Side-chain changes in a minibinder against RNA pyrophosphohydrolase

The target is RNA pyrophosphohydrolase from Pseudomonas putida.

Target sequence: MIDPDGFRPNVGIILTNDAGQVLWARRINQDAWQFPQGGINPDETPEDALYRELNEEVGLERDDVEILACTRGWLRYRLPQRLVRTHSQPLCIGQKQKWFLLRLVSNEQRVRMDLTGKPEFDGWRWVSYWYPLGQVVTFKREVYRRALKELAPRLLTRD

Starting minibinder: MKKKYSKETIRKVYRALQRFKRAPDIDKDIIEFLMKLIEKNYKGNMEKVITLVLNFFEDNGDDSEIVKPAIKFLKSLLQ

Predicted structure:
């Protein structure tokens, strides 16, 4: 689960519509917005975790999306020291993420963030592709930059 | 389905990025990335490339005399 360097494996979700906008979600009871993300369980592939997190946090099923791309390697960020749980074993100092670019192929009314008993988000909206870079919490910004750059060319390959 | 743009128009988009690259506090890495997308996608979907460029100016530009005309120009290309 947590690797020898202290990083927890995680997936990130960049869901696009036909206009090339991306889904941007508000954390429950906070004025803090992010892309949906979640941990990879020990027996899951990154794709397994993607579909589980997509359902749990965004309310969508496999048939509602098309996977356009995934980042090739792990993108890492460290937690600020104040968020590190120093009494936990093993110690987690950050996350390592694989990012998926998805296209929504169903009606956007199928997005539901209230399906679990402990929802992560309480709202969402479409934003322009680079908008998240200026809005995301600072310690995630470099990972967002690298993910958005790597995945952008995959928006250009249309059938 | 694909809108075609003249080489002159594409060069103007490229030069707009070059000028914006010189602004203080700008993400030069994204600008260089966008310039490379233009170079590699001449025959591809330039409308989508131009959209990504416009989004960057809108999301990162200020009210300067450089950025406002660039946004107006880029919007004119997309109608």
């Amino acid at each position: 689960m947590i690797d020898p360097d202290g990083f927890r494996p995680n997936v990130g979700i960049i869901l696009t519509n036909d206009a090339g906008q991306v889904l941007w979600a508000r954390r429950i009871n906070q004025d803090a917005w992010q892309f949906p993300q979640g941990g990879i369980n020990p027996d899951e592939t990154p794709e397994d975790a993607l579909y589980r997190e997509l359902n749990e946090e965004v309310g969508l099923e496999r048939d509602d999306v098309e996977i356009l791309a995934c980042t090739r390697g792990w993108l890492r960020y460290r937690l600020p020291q104040r968020l590190v749980r120093t009494h936990s074993q093993p110690l987690c100092i950050g996350q390592k993420q694989k990012w998926f670019l998805l296209r929504l192929v169903s009606n956007e009314q199928r997005v539901r963030m209230d399906l679990t008993g402990k929802p992560e988000f309480d709202g969402w909206r479409w934003v322009s592709y680079w908008y998240p870079l200026g809005q995301v919490v600072t310690f995630k910004r470099e990972v967002y930059r690298r993910a958005l750059k790597e995945l952008a060319p995959r928006l250009l390959t249309r059938d | 389905m694909k809108k075609k743009y003249s080489k002159e128009t594409i060069r103007k988009v490229y030069r707009a990025l070059q000028r914006f690259k010189r602004a203080p506090d700008i993400d030069k890495d994204i600008i260089e990335f966008l310039m490379k997308l233009i170079e590699k996608n001449y025959k591809g979907n330039m409308e989508k490339v131009i959209t990504l460029v416009l989004n960057f100016f809108e999301d990162n530009g200020d009210d300067s005399e450089i950025v406002k005309p660039a946004i107006k120009f880029l919007k004119s290309l997309l109608q």

All structures and binding outcomes here are predicted in silico by a model, not measured.

(1) N41G leaves computed binding about where it was. Binder N41, in helix 2, only grazes target L156, so removing its side chain gives up little. Nearby, binder Y42 gains contacts with target P153 and L156, while binder L37 leaves P153. The starting design remains the reference, against which the next variant is built and compared.

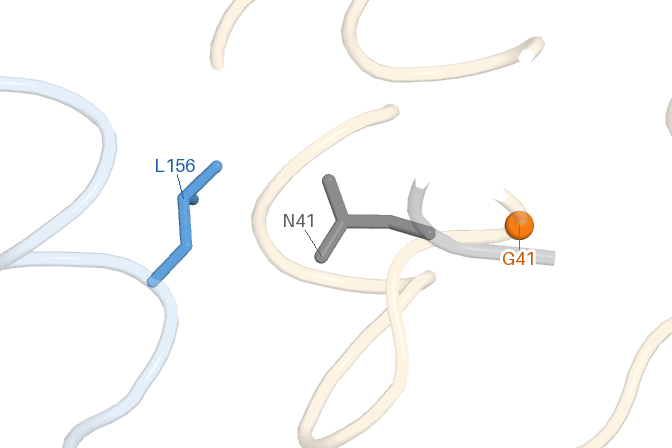
N41G beside target L156, with the old side chain in gray, the new one in orange and target residues in blue. Dashes in these pictures mark polar contacts in a single prediction; some don't hold up in repeat predictions, and the text doesn't count them.

(2) M1F + L37I + V49A also makes no real difference to computed binding. Binder position 1 stays off the interface. In helix 2, I37 keeps target L156 but loses P153, and in helix 3 the smaller A49 still reaches L156. Modest reshaping of these nonpolar contacts seems tolerated. The reference is unchanged.

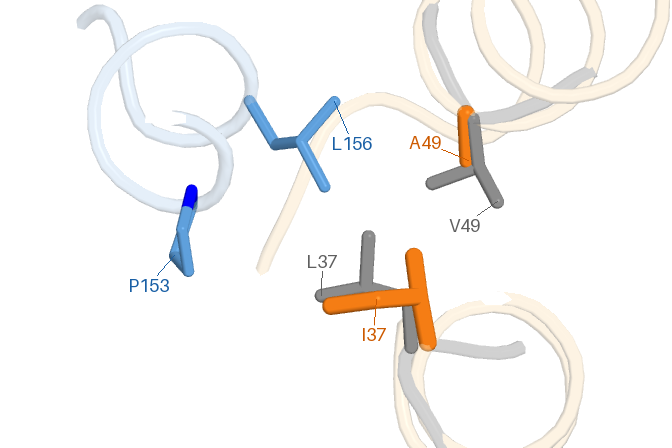
L37I and V49A with target P153 and L156.

(3) With N41Y + K48R + N60M, computed binding goes up. Both binder asparagines had only brushed the target. Now Y41 lies against target L156 and T157, and M60, in helix 3, against L133. Binder K48, also in helix 3, donated a hydrogen bond to the backbone of target L155; arginine's broader donor group also reaches the backbone of L156 and R158, despite R158's positive charge. Added nonpolar cover and hydrogen bonding are both plausible causes, and no change can be credited alone. This variant becomes the reference.

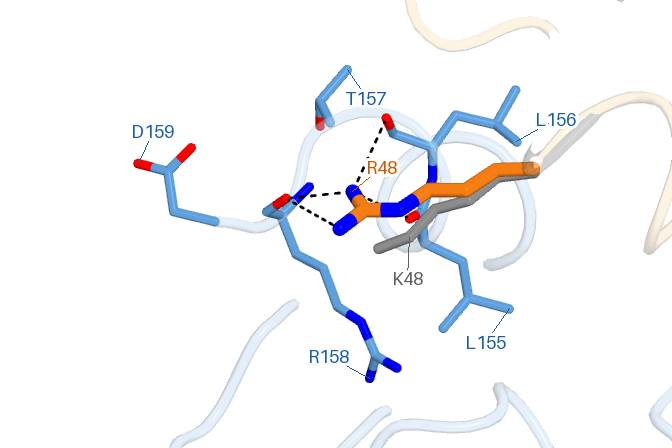
K48R beside target L155, L156, T157, R158 and D159.

(4) D29R + L52E + M60R is far less likely to bind, by the model, which cannot place it reliably on the target. In the reference, binder D29 in helix 2 pairs with target K149, L52 in helix 3 rests on Y129 and L156, and M60 on L133. Reversing a paired charge and putting charges on two nonpolar contacts could each be costly. None is kept.

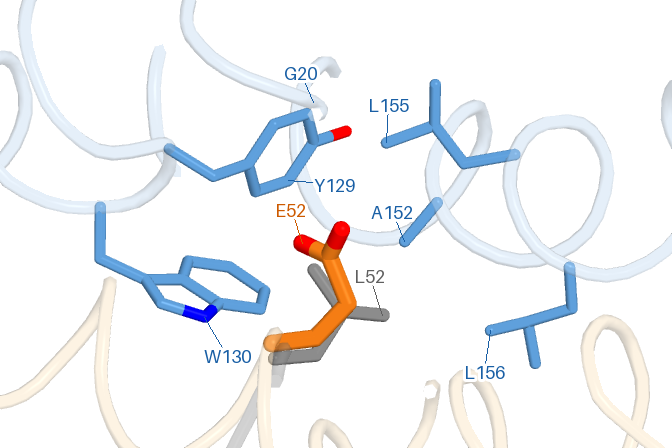
L52E, laid onto the reference pose, among target G20, Y129, W130, A152, L155 and L156.

(5) N45Y raises computed binding. Binder N45, in helix 3, scarcely met target L156, whereas tyrosine lies against both L156 and T157, alongside binder Y41. The ring probably covers nonpolar surface that the short amide left exposed. Elsewhere, binder D29 gains a salt bridge to target R145 and binder L34 reaches W130, although R48 loses its bond to target L155. This variant is the new reference.

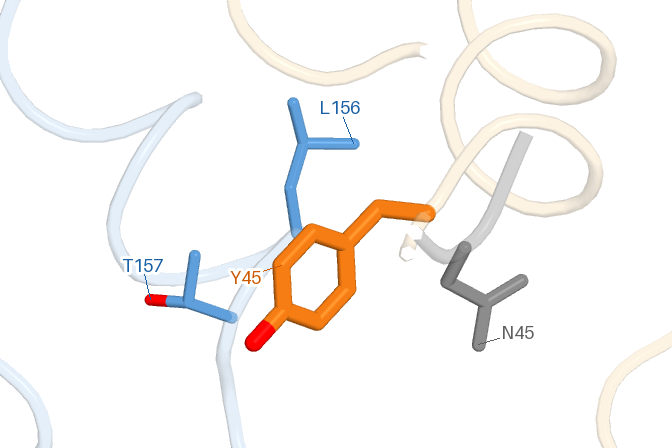
N45Y with target L156 and T157.

(6) F56D makes the design less likely to bind, by the model. Binder F56, in helix 3, lay against target W130. Aspartate still touches W130 and adds hydrogen bonds to target S128 and the backbone of W130 and Y131, but binder L52 loses its backbone bond to W130. The new bonds apparently do not repay the loss of the ring and the cost of stripping water from a carboxylate. F56 is retained.

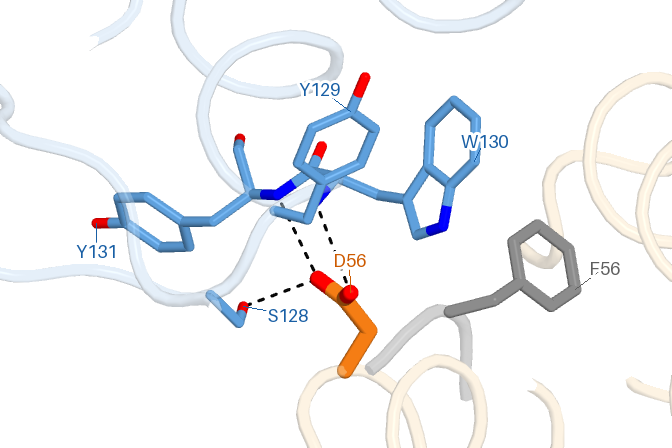
F56D beside target S128, Y129, W130 and Y131.

(7) For D29E + F33L + D59A, computed binding holds about level. Binder E29 preserves the salt bridges to target R145 and K149. In helix 2, L33 keeps K149 but lacks the phenylalanine's reach to W130 and A152. In helix 3, A59 still touches W130 but gives up the aspartate's hydrogen bonds to S128, W130 and Y131. New contacts, of binder L52 with target W130 and binder R48 with target D159, may compensate. The reference stands.

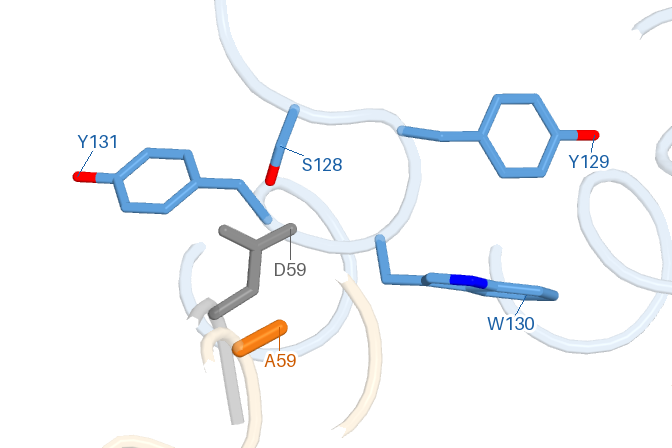
D59A with target S128, Y129, W130 and Y131.

(8) Computed binding goes down with I30M + L34I + L52I. In binder helix 2, M30 trades target L133 for R145 while keeping W130 and K149, and I34 still meets W130. Binder I52 retains the leucine's partners and also packs against W130. The contacts do not readily explain the decline. Isoleucine branches closer to the backbone than leucine and may fit less well, but no change is isolated, and all are dropped.

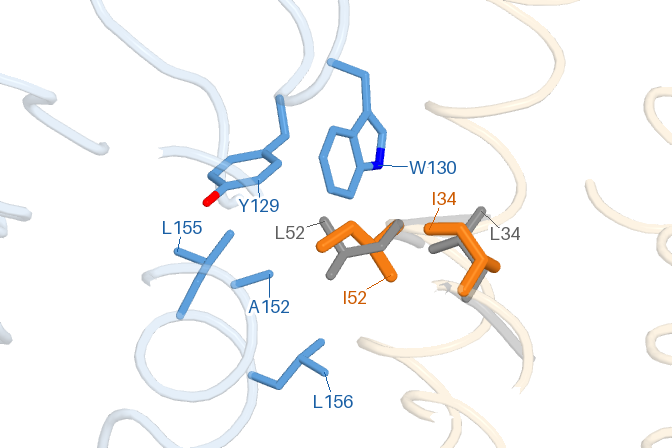
L52I and L34I near target Y129, W130, A152, L155 and L156.

(9) L34Y + L52F + N55Q sends computed binding sharply down. Binder Y34 adds a hydrogen bond to target W130, but F52 leaves Y129 and loses the backbone bond to W130, lying instead against G20, L155 and L156. In helix 3, Q55 moves from target S128 to the backbone of A19. Binder D29 also loses its salt bridge to target K149. The bulkier side chains may shift both helices on the target. The variant is set aside.

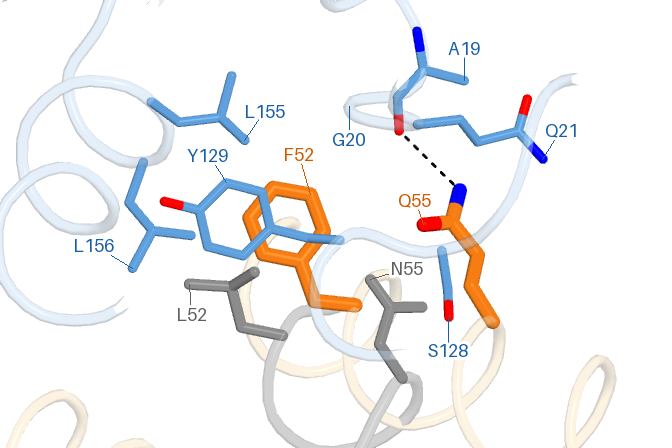
L52F and N55Q among target A19, G20, Q21, S128, Y129, L155 and L156.

(10) F20L has no appreciable effect on computed binding. This position, in binder helix 1, makes no lasting contact with the target as either residue, which probably explains the indifference. The reference keeps F20.

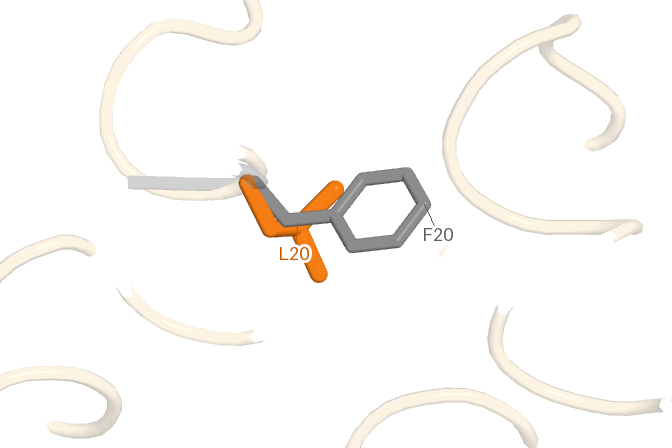
F20L, with no target residue close enough to be drawn.

(11) F33L alone is about as likely to bind as the reference, by the model. As in variant 7, binder L33 holds target K149 and releases W130 and A152, while binder L52 gains W130 and L37 gains P153. The ring thus seems dispensable, perhaps because other nonpolar side chains take up its role. The change is not adopted.

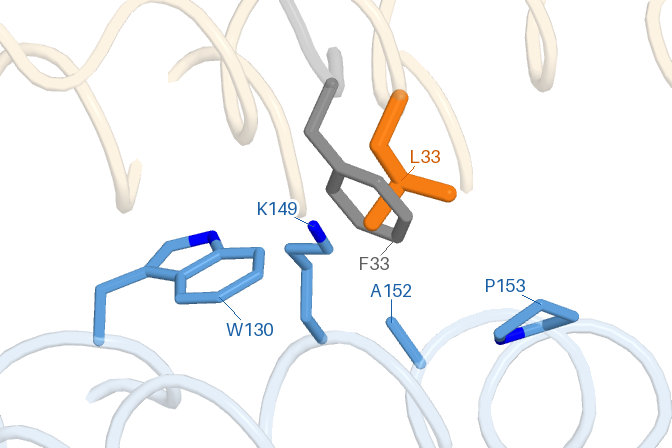
F33L with target W130, K149, A152 and P153.

(12) F33L + F57L + D59A leaves computed binding essentially unchanged. Binder L33 and A59 shed the same contacts as in variant 7, and position 57, in helix 3, stays clear of the target with either side chain. The reference carries on without these changes.

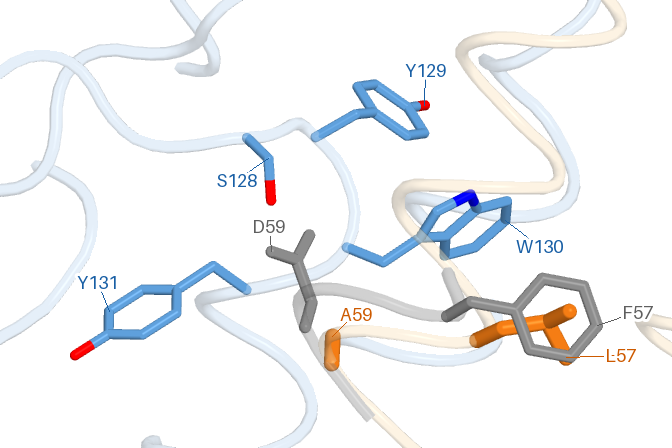
D59A and F57L, shown with target S128, Y129, W130 and Y131.

(13) Under L34E + Y45L + L52A, computed binding falls steeply, and the model finds no dependable arrangement of the complex. In the reference, binder L34 touches target W130, Y45 covers L156 and T157, and L52 spans Y129 and L156. Charging the first and shrinking the others plausibly strips too much nonpolar contact, though the blame cannot be apportioned. All three are discarded.

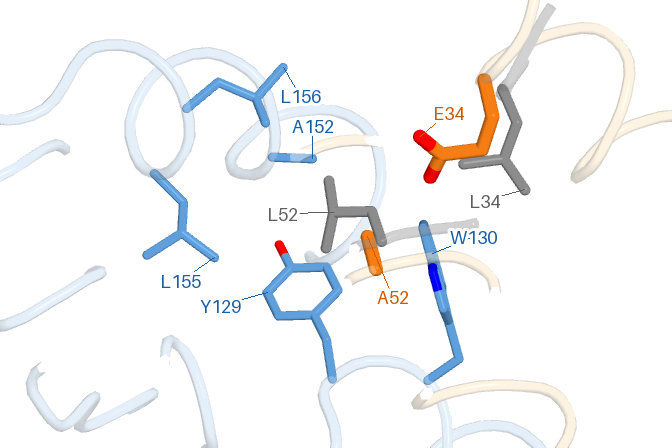
L52A and L34E, laid onto the reference pose, near target Y129, W130, A152, L155 and L156.

(14) D59A by itself barely moves computed binding. Binder A59 keeps only a contact with target W130, losing the hydrogen bonds to S128 and the W130 and Y131 backbone, and binder M60 slips off target L133. Those bonds seem to add little, perhaps because water satisfies the same groups about as well. D59 stays in the reference.

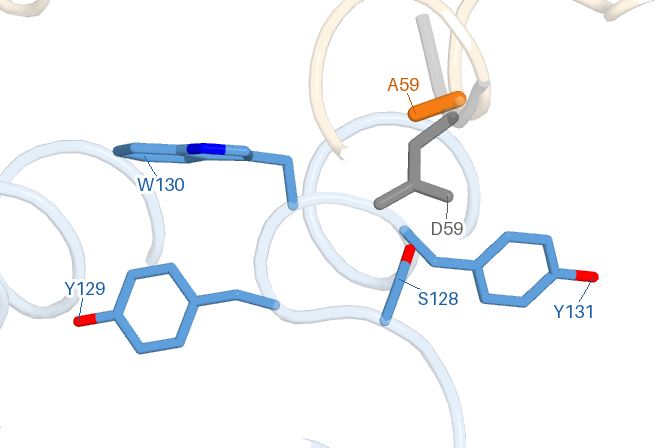
D59A next to target S128, Y129, W130 and Y131.

(15) By the model, V49Q + N55Y + D59L is much less likely to bind, and its position on the target is uncertain. Glutamine puts a polar group where binder V49 met target L156, while tyrosine and leucine bring nonpolar bulk where binder N55 and D59 met S128. Since alanine is tolerated at 49 and 59, crowding or misplaced polarity seems a likelier cause than lost contacts there. The reference is retained.

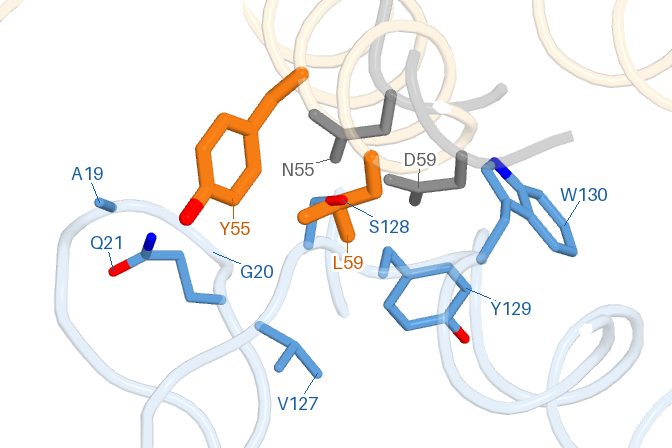
D59L and N55Y, laid onto the reference pose, among target A19, G20, Q21, V127, S128, Y129 and W130.

(16) D27E + L37Y + M60Q lowers computed binding greatly. In the binder loop before helix 2, E27 keeps the charge of D27 but loses its salt bridge to target R145. Binder Y37 touches target P153 as well as L156, whereas the polar Q60 abandons W130 and L133. Binder L34 and D59 also lose contacts with target W130. The larger ring may pry the helices away from that residue, but the individual effects are unresolved. These changes are not kept.

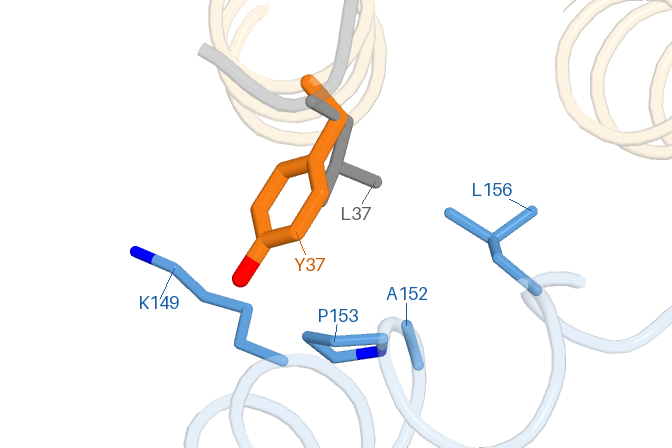
L37Y beside target K149, A152, P153 and L156.

The best design overall is variant 5, which carries N41Y + N45Y + K48R + N60M and is far more likely to bind than the starting design, by the model.

Final minibinder: MKKKYSKETIRKVYRALQRFKRAPDIDKDIIEFLMKLIEKYYKGYMERVITLVLNFFEDMGDDSEIVKPAIKFLKSLLQ

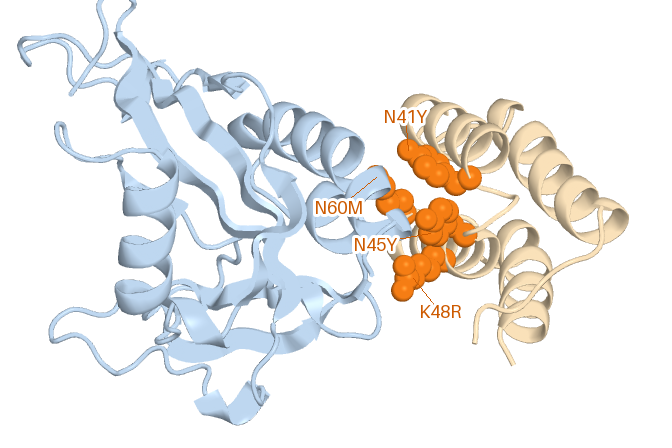
The final complex, with the target in pale blue, the binder in pale orange and the side chains that differ from the start as orange spheres.

The predictions favor a binder whose helices 2 and 3 cover two nonpolar patches, around target W130 and L156. The firmest evidence is for tyrosine at binder 45, against target L156 and T157, and for phenylalanine over aspartate at binder 56, against W130. Binder Y41, R48 and M60 are supported as a group, supplying a second ring at target L156, hydrogen bonds to the adjacent backbone and nonpolar contact with W130 and L133. Leucine looks safest at binder 34 and 52, and isoleucine at 30, since every replacement lowered computed binding, though always alongside other changes.

Acidic side chains at binder 27 and 29 complement target R145 and K149, with glutamate tolerated at 29. Binder 33 accepts leucine, 37 isoleucine, and 49 and 59 alanine, without evident gain. The predictions argue against charge on the nonpolar patches and, more tentatively, against a positive residue at binder 29 or extra bulk at 34, 37, 52 and 55. They give no support to trading nonpolar contact at target W130 for more hydrogen bonds.